Side-chain replacements in an antibody Fv directed at citrate lyase acyl carrier protein

A binding site made largely of β-strands poses a problem of mixed chemistry. Nonpolar side chains lie beside charged ones, and a binder that covers the former may also strip water from the latter. The citrate lyase acyl carrier protein of Pectobacterium carotovorum subsp. carotovorum presented such a surface to an antibody Fv. All structures and binding effects described here were computed, so they are plausible estimates rather than measurements.

Target sequence: MKIVKESLAGTFESSDLLVKVAPADGKLTVVINSEVMKQFGHQIKQVVNETLAALGVQEGTIIVDDKGALDCVIRARVQSAVLRATDGQQIEWETL

Starting Fv: VH: QVQLQESGPGLVKPSQTLSLTCSFSGFSDSPDSVSMGWIRQPSGKGLEWLAYIDYDGGKTYNPSLKSRLTISKDTSKNQVSLKITSVTAADTAVYFCAREFFSGFYYWGQGTLVTVSS VL: DIQMTQSTSSLSASVGDRVTITCRASQRISIKVAWYQQKPGKAVKLLIYYTEILDSGVPSRFSGSGSGTDYTLTISSLQQEDFATYFCQQDEGNRFTFGQGTKLEIK

Predicted starting complex, target first:
Amino acid sequence: MKIVKESLAGTFESSDLLVKVAPADGKLTVVINSEVMKQFGHQIKQVVNETLAALGVQEGTIIVDDKGALDCVIRARVQSAVLRATDGQQIEWETL
Amino acid sequence: QVQLQESGPGLVKPSQTLSLTCSFSGFSDSPDSVSMGWIRQPSGKGLEWLAYIDYDGGKTYNPSLKSRLTISKDTSKNQVSLKITSVTAADTAVYFCAREFFSGFYYWGQGTLVTVSS
Amino acid sequence: DIQMTQSTSSLSASVGDRVTITCRASQRISIKVAWYQQKPGKAVKLLIYYTEILDSGVPSRFSGSGSGTDYTLTISSLQQEDFATYFCQQDEGNRFTFGQGTKLEIK
Repeated sequence: MKIVKESLAGTFESSDLLVKVAPADGKLTVVINSEVMKQFGHQIKQVVNETLAALGVQEGTIIVDDKGALDCVIRARVQSAVLRATDGQQIEWETL
Repeated sequence: QVQLQESGPGLVKPSQTLSLTCSFSGFSDSPDSVSMGWIRQPSGKGLEWLAYIDYDGGKTYNPSLKSRLTISKDTSKNQVSLKITSVTAADTAVYFCAREFFSGFYYWGQGTLVTVSS
Repeated sequence: DIQMTQSTSSLSASVGDRVTITCRASQRISIKVAWYQQKPGKAVKLLIYYTEILDSGVPSRFSGSGSGTDYTLTISSLQQEDFATYFCQQDEGNRFTFGQGTKLEIK
């Protein structure tokens, strides 16, 4: 999938995260800022990257502000932000 | 094409309410996804953030000015507005609206000068 | 509440110099720090957001870094068009604070 516009999903509340995405040609940038970064930063990064890979995202800027969300919430917010930024591009359900 | 345009009264008398409007176009397909801030700059001085309105209508204000400030968004008109009550000469500045994303104001209007004078 | 201090108000440099501008927060903040360029008669321009990410179209000679309370903007090889005033800005909870600005002047 290709990120073609700005989009976001989630909130600043505890146990949630805010995911923001924007277009970027020829570059994939993923930034994670988390209240639990020291303890869970590797796990958060892994879930985000796995979700982006499953969506086929190869370009764009993705910024994650996490406030202690569960992995399933992280996955859902990344999916929602990307899907809102794709202008209805085809979803490959088998990979999600 | 992306456009941001501030409009304001130019001259305001002390104790009156200053009303500013920012008209925007050419951003994303949804006008209700807009996050905007107001920033001012007195002549020869730095930038001062005033107010912010989030995509979902959440609002924040500069704490030192909060009691005097009101920000609002009218997505049907593609406008964000700022009111400043009880103005004094200290409110004389160029006023900018700017579009925010990723915690940065990535697109700024040209600014509108407001002078507070008797 | 959070103050951003640019201790240097004015800096003189020559074309080709490496220039570093610093900004200090009054307390530890997250990496949501931005840098701006302002020239007379021009729109304010975002250079860097999230401490180190270049905005679209910004030349690669600009870079940002920092953590905790200390943040820097670096211009690796100063060009004629880089003489301007530079501001840092933090965002905590959608409350923004700008530094006072550092004017970069030709030597």

Residues were numbered sequentially along each chain, and those of the antibody are marked heavy or light. Each variant was compared with the parent sequence, meaning the best design up to that point.

1. The replacement heavy Tyr55Met altered a CDR-H2 residue that rested against target Leu8. Our calculations indicated that it strongly disfavored complex formation. No reliable binding geometry emerged, perhaps because a flexible thioether could not stand in for a flat ring.

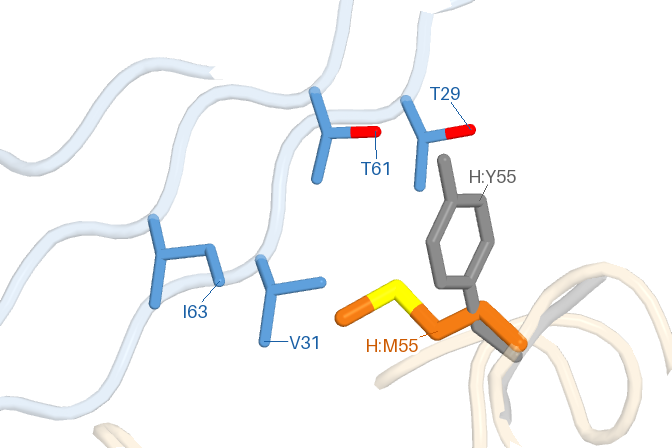
Heavy Tyr55Met near target Thr29, Val31, Thr61 and Ile63, with the parent overlaid on the new pose (old side chain gray, new orange, target blue). Only one of the repeated predictions is pictured each time, with dashes for its possible hydrogen bonds; the description keeps to bonds found in a majority of the models.

2. Light Asn94Tyr enlarged a CDR-L3 residue that had no persistent contact with the target. What it produced was weaker predicted binding. The tyrosine formed a hydrogen bond to target Lys20, and the heavy chain gained packing against target Lys5 and Glu6, so the contacts did not explain the loss.

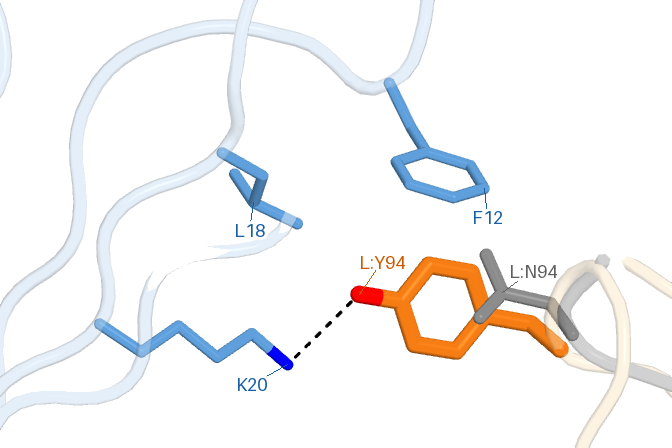
Light Asn94Tyr with target Phe12, Leu18 and Lys20.

3. Heavy Glu100Gln neutralized the CDR-H3 carboxylate that formed a salt bridge with target Lys20. Relative to the parent sequence, the modelled variant was probably a poorer binder. The glutamine only grazed the lysine, and a new backbone hydrogen bond between heavy Phe101 and that residue apparently did not make up for the lost charge pair.

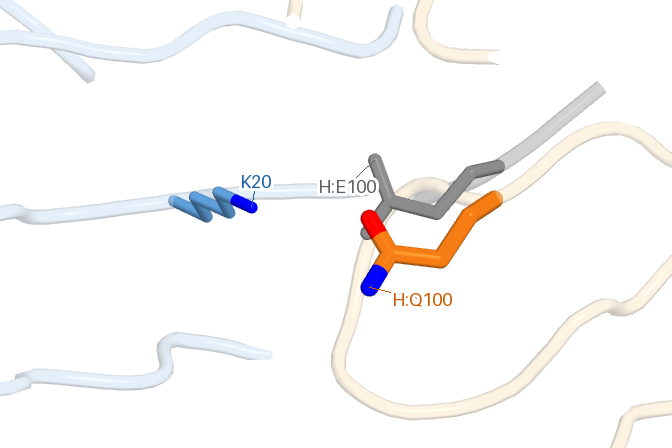
Heavy Glu100Gln beside target Lys20.

4. Heavy Phe101Tyr added a hydroxyl to a CDR-H3 ring that lay against target Glu6, Lys20, Val21 and Ala22. This was predicted to hurt binding. The complex could not be modelled with confidence; the hydroxyl may have been too bulky or too polar for its surroundings.

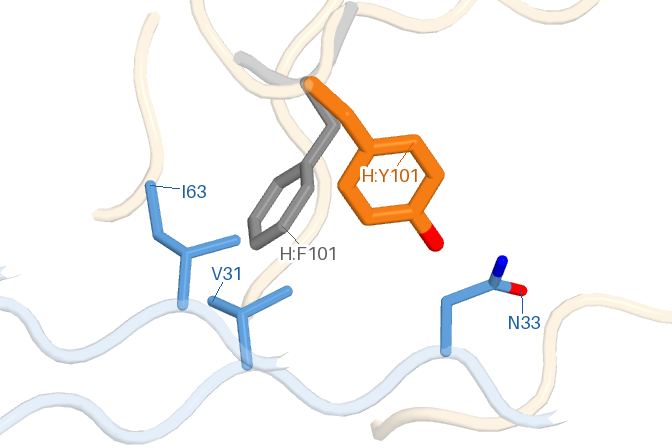
Heavy Phe101Tyr, parent overlaid, with target Val31, Asn33 and Ile63.

5. Heavy Phe102Trp enlarged the neighboring ring, which covered target Lys20, Val21, Ala22, Thr61 and Ile63. Against the parent sequence, this variant lost heavily on predicted affinity. Its placement became uncertain, suggesting that a site suited to a phenyl ring had no room for an indole.

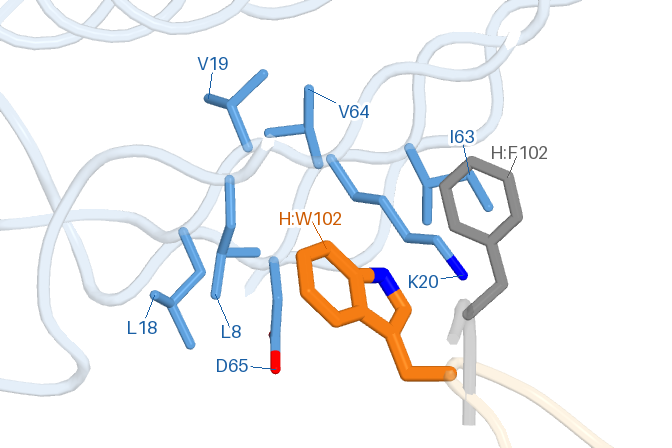
Heavy Phe102Trp with target Leu8, Leu18, Lys20 and Ile63.

6. Heavy Phe101Arg put a cation in place of the ring that spanned target Glu6 and Lys20 to Ala22. The calculations indicated that complex formation was strongly disfavored. No dependable arrangement was found. Any attraction to the glutamate was presumably outweighed by lost ring packing and the nearby positive lysine.

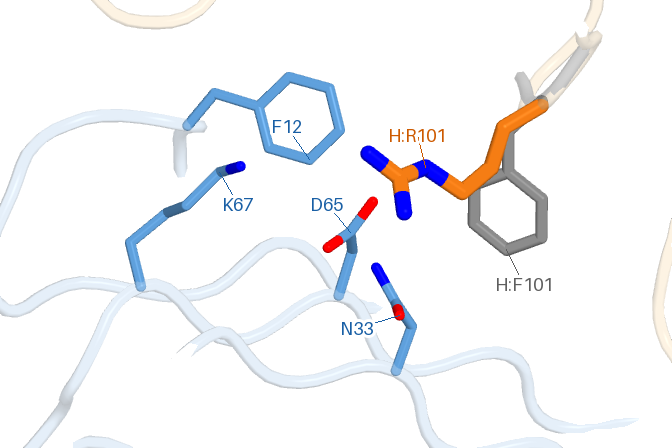
Heavy Phe101Arg, parent overlaid, with target Phe12, Asn33, Asp65 and Lys67.

7. Heavy Phe101Val offered the same target patch a small, branched hydrocarbon. The result was much weaker computed binding, with no well-defined complex. Nonpolar character alone seemed insufficient without the reach and breadth of the ring.

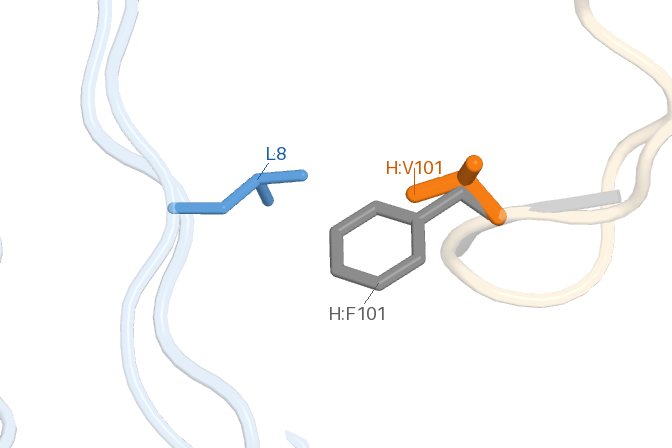
Heavy Phe101Val, parent overlaid, with target Leu8.

8. Light Ile31Asn introduced an amide at a CDR-L1 position that packed against target Asn33. The variant was predicted to bind about as well as the parent sequence and was not retained. The asparagine merely brushed target Val31 and Asn33, while contacts elsewhere were both gained and lost. The isoleucine's packing therefore appeared dispensable.

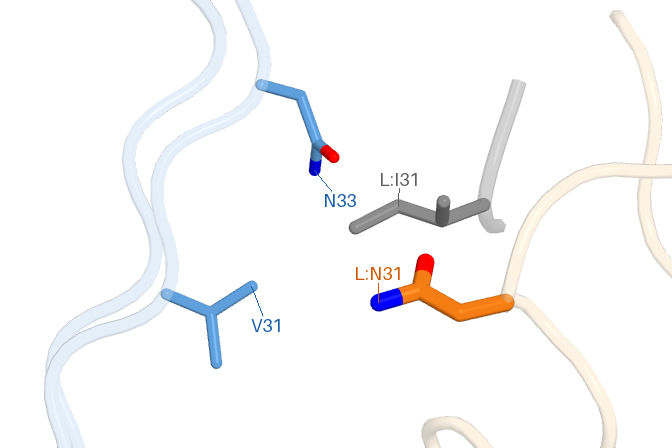
Light Ile31Asn with target Val31 and Asn33.

9. Heavy Phe101Gln substituted a neutral, polar chain for the ring lying on target Glu6 and Lys20 to Ala22. It hurt predicted binding severely and left the docking unresolved. An amide's capacity for hydrogen bonding was probably little compensation for a broad nonpolar face.

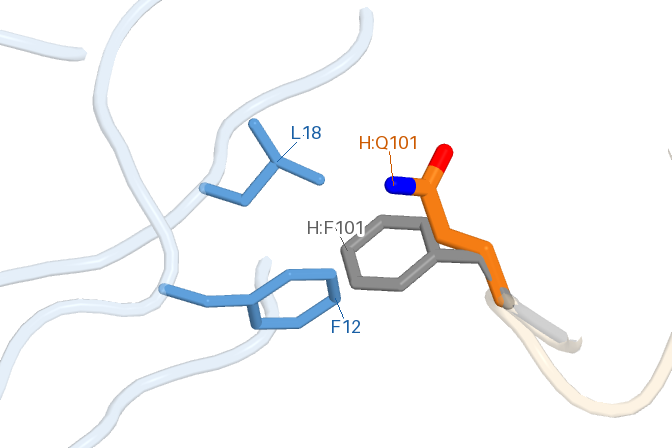
Heavy Phe101Gln, parent overlaid, with target Phe12 and Leu18.

10. Light Asn94Arg placed a long, charged side chain where asparagine had found no lasting partner. This variant won narrowly on predicted affinity and became the parent sequence. The arginine lay against target Phe12, although light Ile53 lost contact with target Val31. Arginine often associates favorably with aromatic rings, which may account for the small gain.

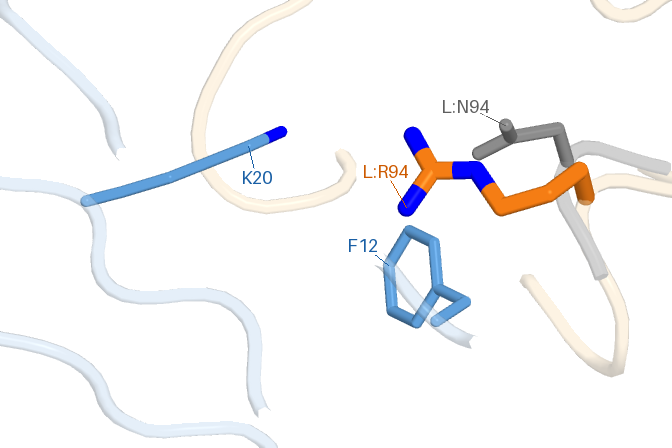
Light Asn94Arg with target Phe12 and Lys20.

11. Heavy Tyr55Met was tested in the new parent sequence, where the tyrosine touched target Leu8 and Leu18 and hydrogen-bonded to the backbone of target Gly10. Our calculations indicated that the replacement greatly disfavored association. The bound geometry was uncertain, consistent with methionine covering the two leucines less well than a rigid ring.

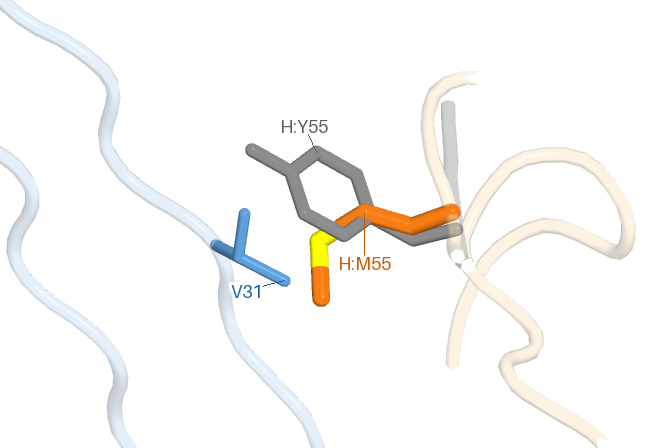
Heavy Tyr55Met, parent overlaid, with target Val31.

12. Light Tyr50Asn shortened a CDR-L2 residue that rested on target Val31 and Ile63 and hydrogen-bonded to target Asp65. What followed was far weaker predicted binding, without a trustworthy model of the complex. Asparagine kept a polar group but likely could not cover the two branched side chains.

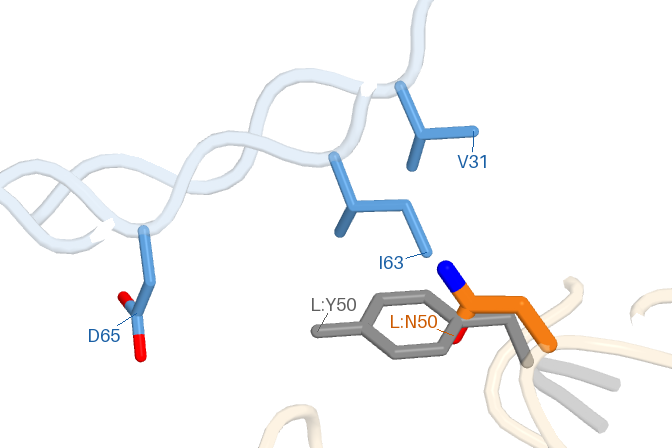
Light Tyr50Asn with target Val31, Ile63 and Asp65.

13. Light Tyr49Val changed a framework residue in only marginal contact with target Thr61 and Ile63. Relative to the parent sequence, it made the Fv a much poorer binder in the model, and no orientation was convincing. Such slight contacts did not explain the penalty; the tyrosine may have supported the adjacent binding loops.

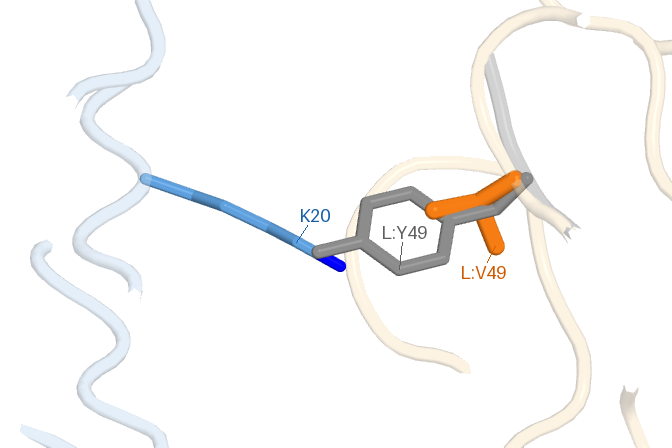
Light Tyr49Val, parent overlaid, with target Lys20.

14. Light Tyr50Leu exchanged the phenol that met target Val31, Ile63 and Asp65 for an aliphatic group. This was computed to hurt binding badly, and the Fv could not be placed reliably. Hydrophobicity apparently did not replace the ring's shape, its hydrogen bond, or both.

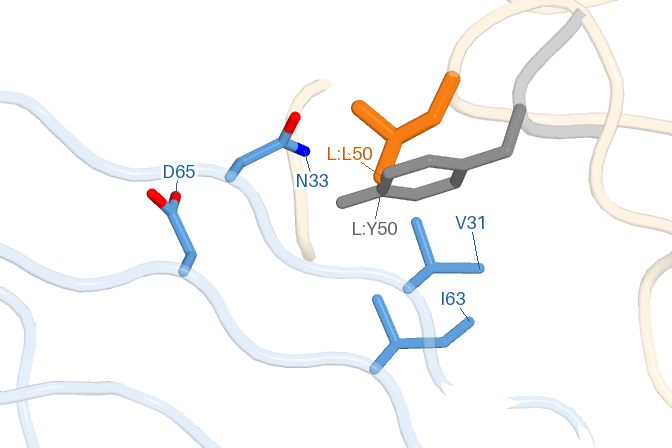
Light Tyr50Leu with target Val31, Asn33, Ile63 and Asp65.

15. Light Lys32Val removed the CDR-L1 charge that paired with target Asp65. The variant roughly tied on predicted affinity, and the parent sequence was kept. Valine scarcely reached target Asn33 and Asp65, and several other contacts were rearranged. The salt bridge may have contributed little overall, as is common for ion pairs exposed to water.

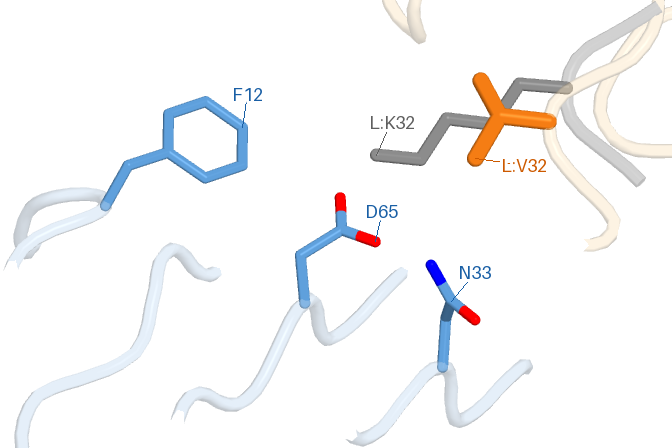
Light Lys32Val with target Phe12, Asn33 and Asp65.

16. Heavy Asp29Leu replaced a CDR-H1 carboxylate that lacked a stable target contact. Our calculations indicated that it favored complex formation, and it joined light Arg94 in the parent sequence. The leucine settled against target Ser7, heavy Ser28 met target Lys5, and heavy Phe101 gained a backbone hydrogen bond to target Lys20, although heavy Tyr106 lost its hydrogen bond to target Glu6. Added packing and the removal of a negative charge near that glutamate were both plausible causes.

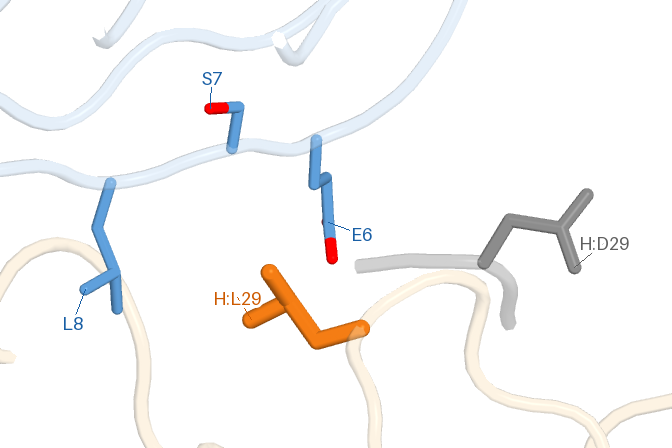
Heavy Asp29Leu, parent overlaid, with target Glu6, Ser7 and Leu8.

17. Heavy Tyr55Phe deleted the hydroxyl from a residue that hydrogen-bonded to the target Gly10 backbone and contacted target Leu8, Phe12 and Leu18. It produced slightly tighter predicted binding and was carried forward. The phenyl ring kept all three nonpolar partners, suggesting that the hydrogen bond had not repaid the cost of removing water from the hydroxyl.

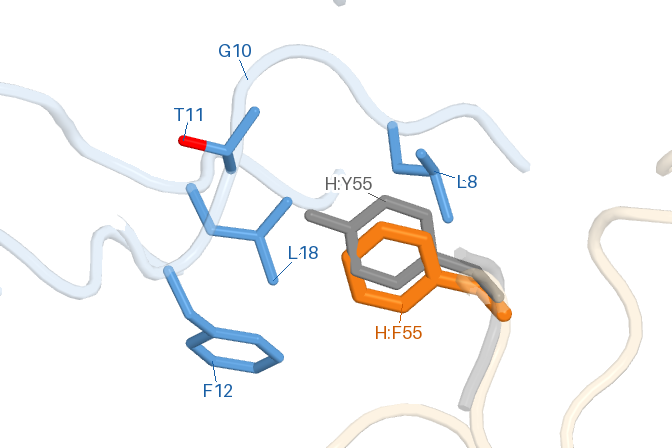
Heavy Tyr55Phe with target Leu8, Gly10, Phe12 and Leu18.

18. Light Tyr50Arg replaced a ring that now lay on target Val31 and Ile63 while hydrogen-bonding to target Asn33. Relative to the parent sequence, the variant was expected to be a far poorer binder. It adopted no credible binding mode. Despite the nearby target Asp65, a flexible cation seemed ill suited to this nonpolar patch.

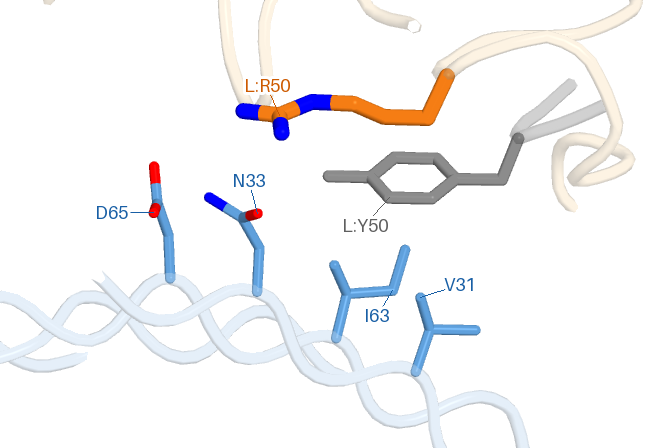
Light Tyr50Arg with target Val31, Asn33, Ile63 and Asp65.

19. Light Ile53Leu moved the branch point of a CDR-L2 side chain that touched target Thr29. It did not appreciably change predicted binding and was not adopted. Leucine kept the same contact, so either isomer seemed adequate. Elsewhere, light Arg94 approached the like charge of target Lys20, and heavy Ser28 left target Lys5.

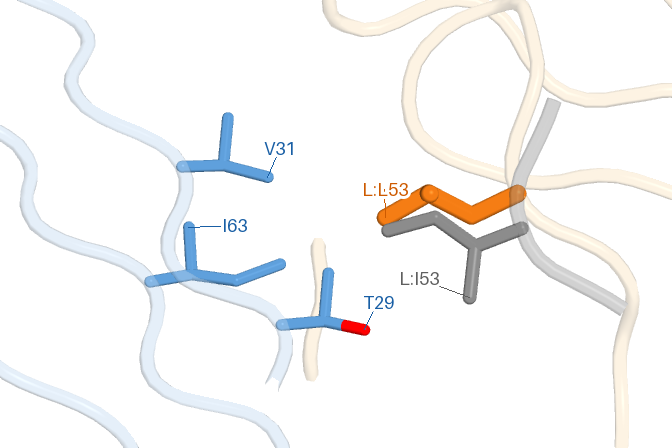
Light Ile53Leu with target Thr29, Val31 and Ile63.

The best design of the series was variant 17, which combined heavy Asp29Leu/Tyr55Phe with light Asn94Arg. It was predicted to bind far better than the starting Fv, and its interface was modelled with confidence.

Final Fv: VH: QVQLQESGPGLVKPSQTLSLTCSFSGFSLSPDSVSMGWIRQPSGKGLEWLAYIDFDGGKTYNPSLKSRLTISKDTSKNQVSLKITSVTAADTAVYFCAREFFSGFYYWGQGTLVTVSS VL: DIQMTQSTSSLSASVGDRVTITCRASQRISIKVAWYQQKPGKAVKLLIYYTEILDSGVPSRFSGSGSGTDYTLTISSLQQEDFATYFCQQDEGRRFTFGQGTKLEIK

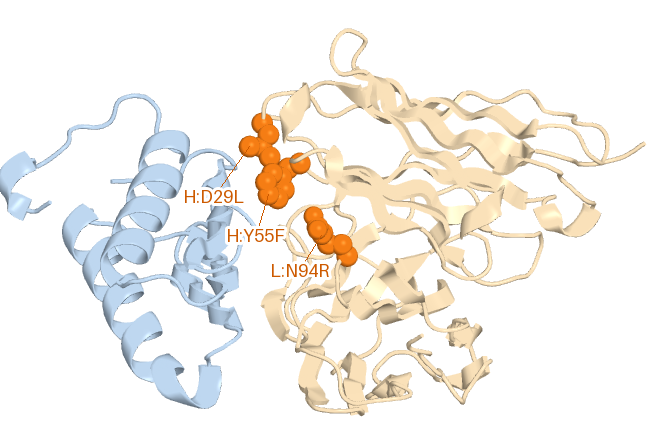
The final complex, with the target pale blue, the Fv pale orange and side chains that differ from the start as orange spheres.

Overall, the predictions favored an interface carried by aromatic rings. Phenylalanine was preferred at heavy 101, against target Glu6 and Lys20; at heavy 102, across target Lys20 to Ala22, Thr61 and Ile63; and, narrowly over tyrosine, at heavy 55, on target Leu8, Phe12 and Leu18. Tyrosine was preferred at light 50, over target Val31 and Ile63, and at the adjacent light 49.

Around these rings, the predictions favored leucine at heavy 29 beside target Ser7 and, modestly, arginine at light 94 beside target Phe12. An acid at heavy 100 was probably worth keeping opposite target Lys20, whereas the salt bridge from heavy Arg99 to target Glu6 was present but untested. Light 31, 32 and 53 each tolerated the one alternative examined. The changes to avoid, according to the models, were exchanging the interface rings for aliphatic, amide or charged side chains, enlarging either CDR-H3 phenylalanine, and placing tyrosine at light 94.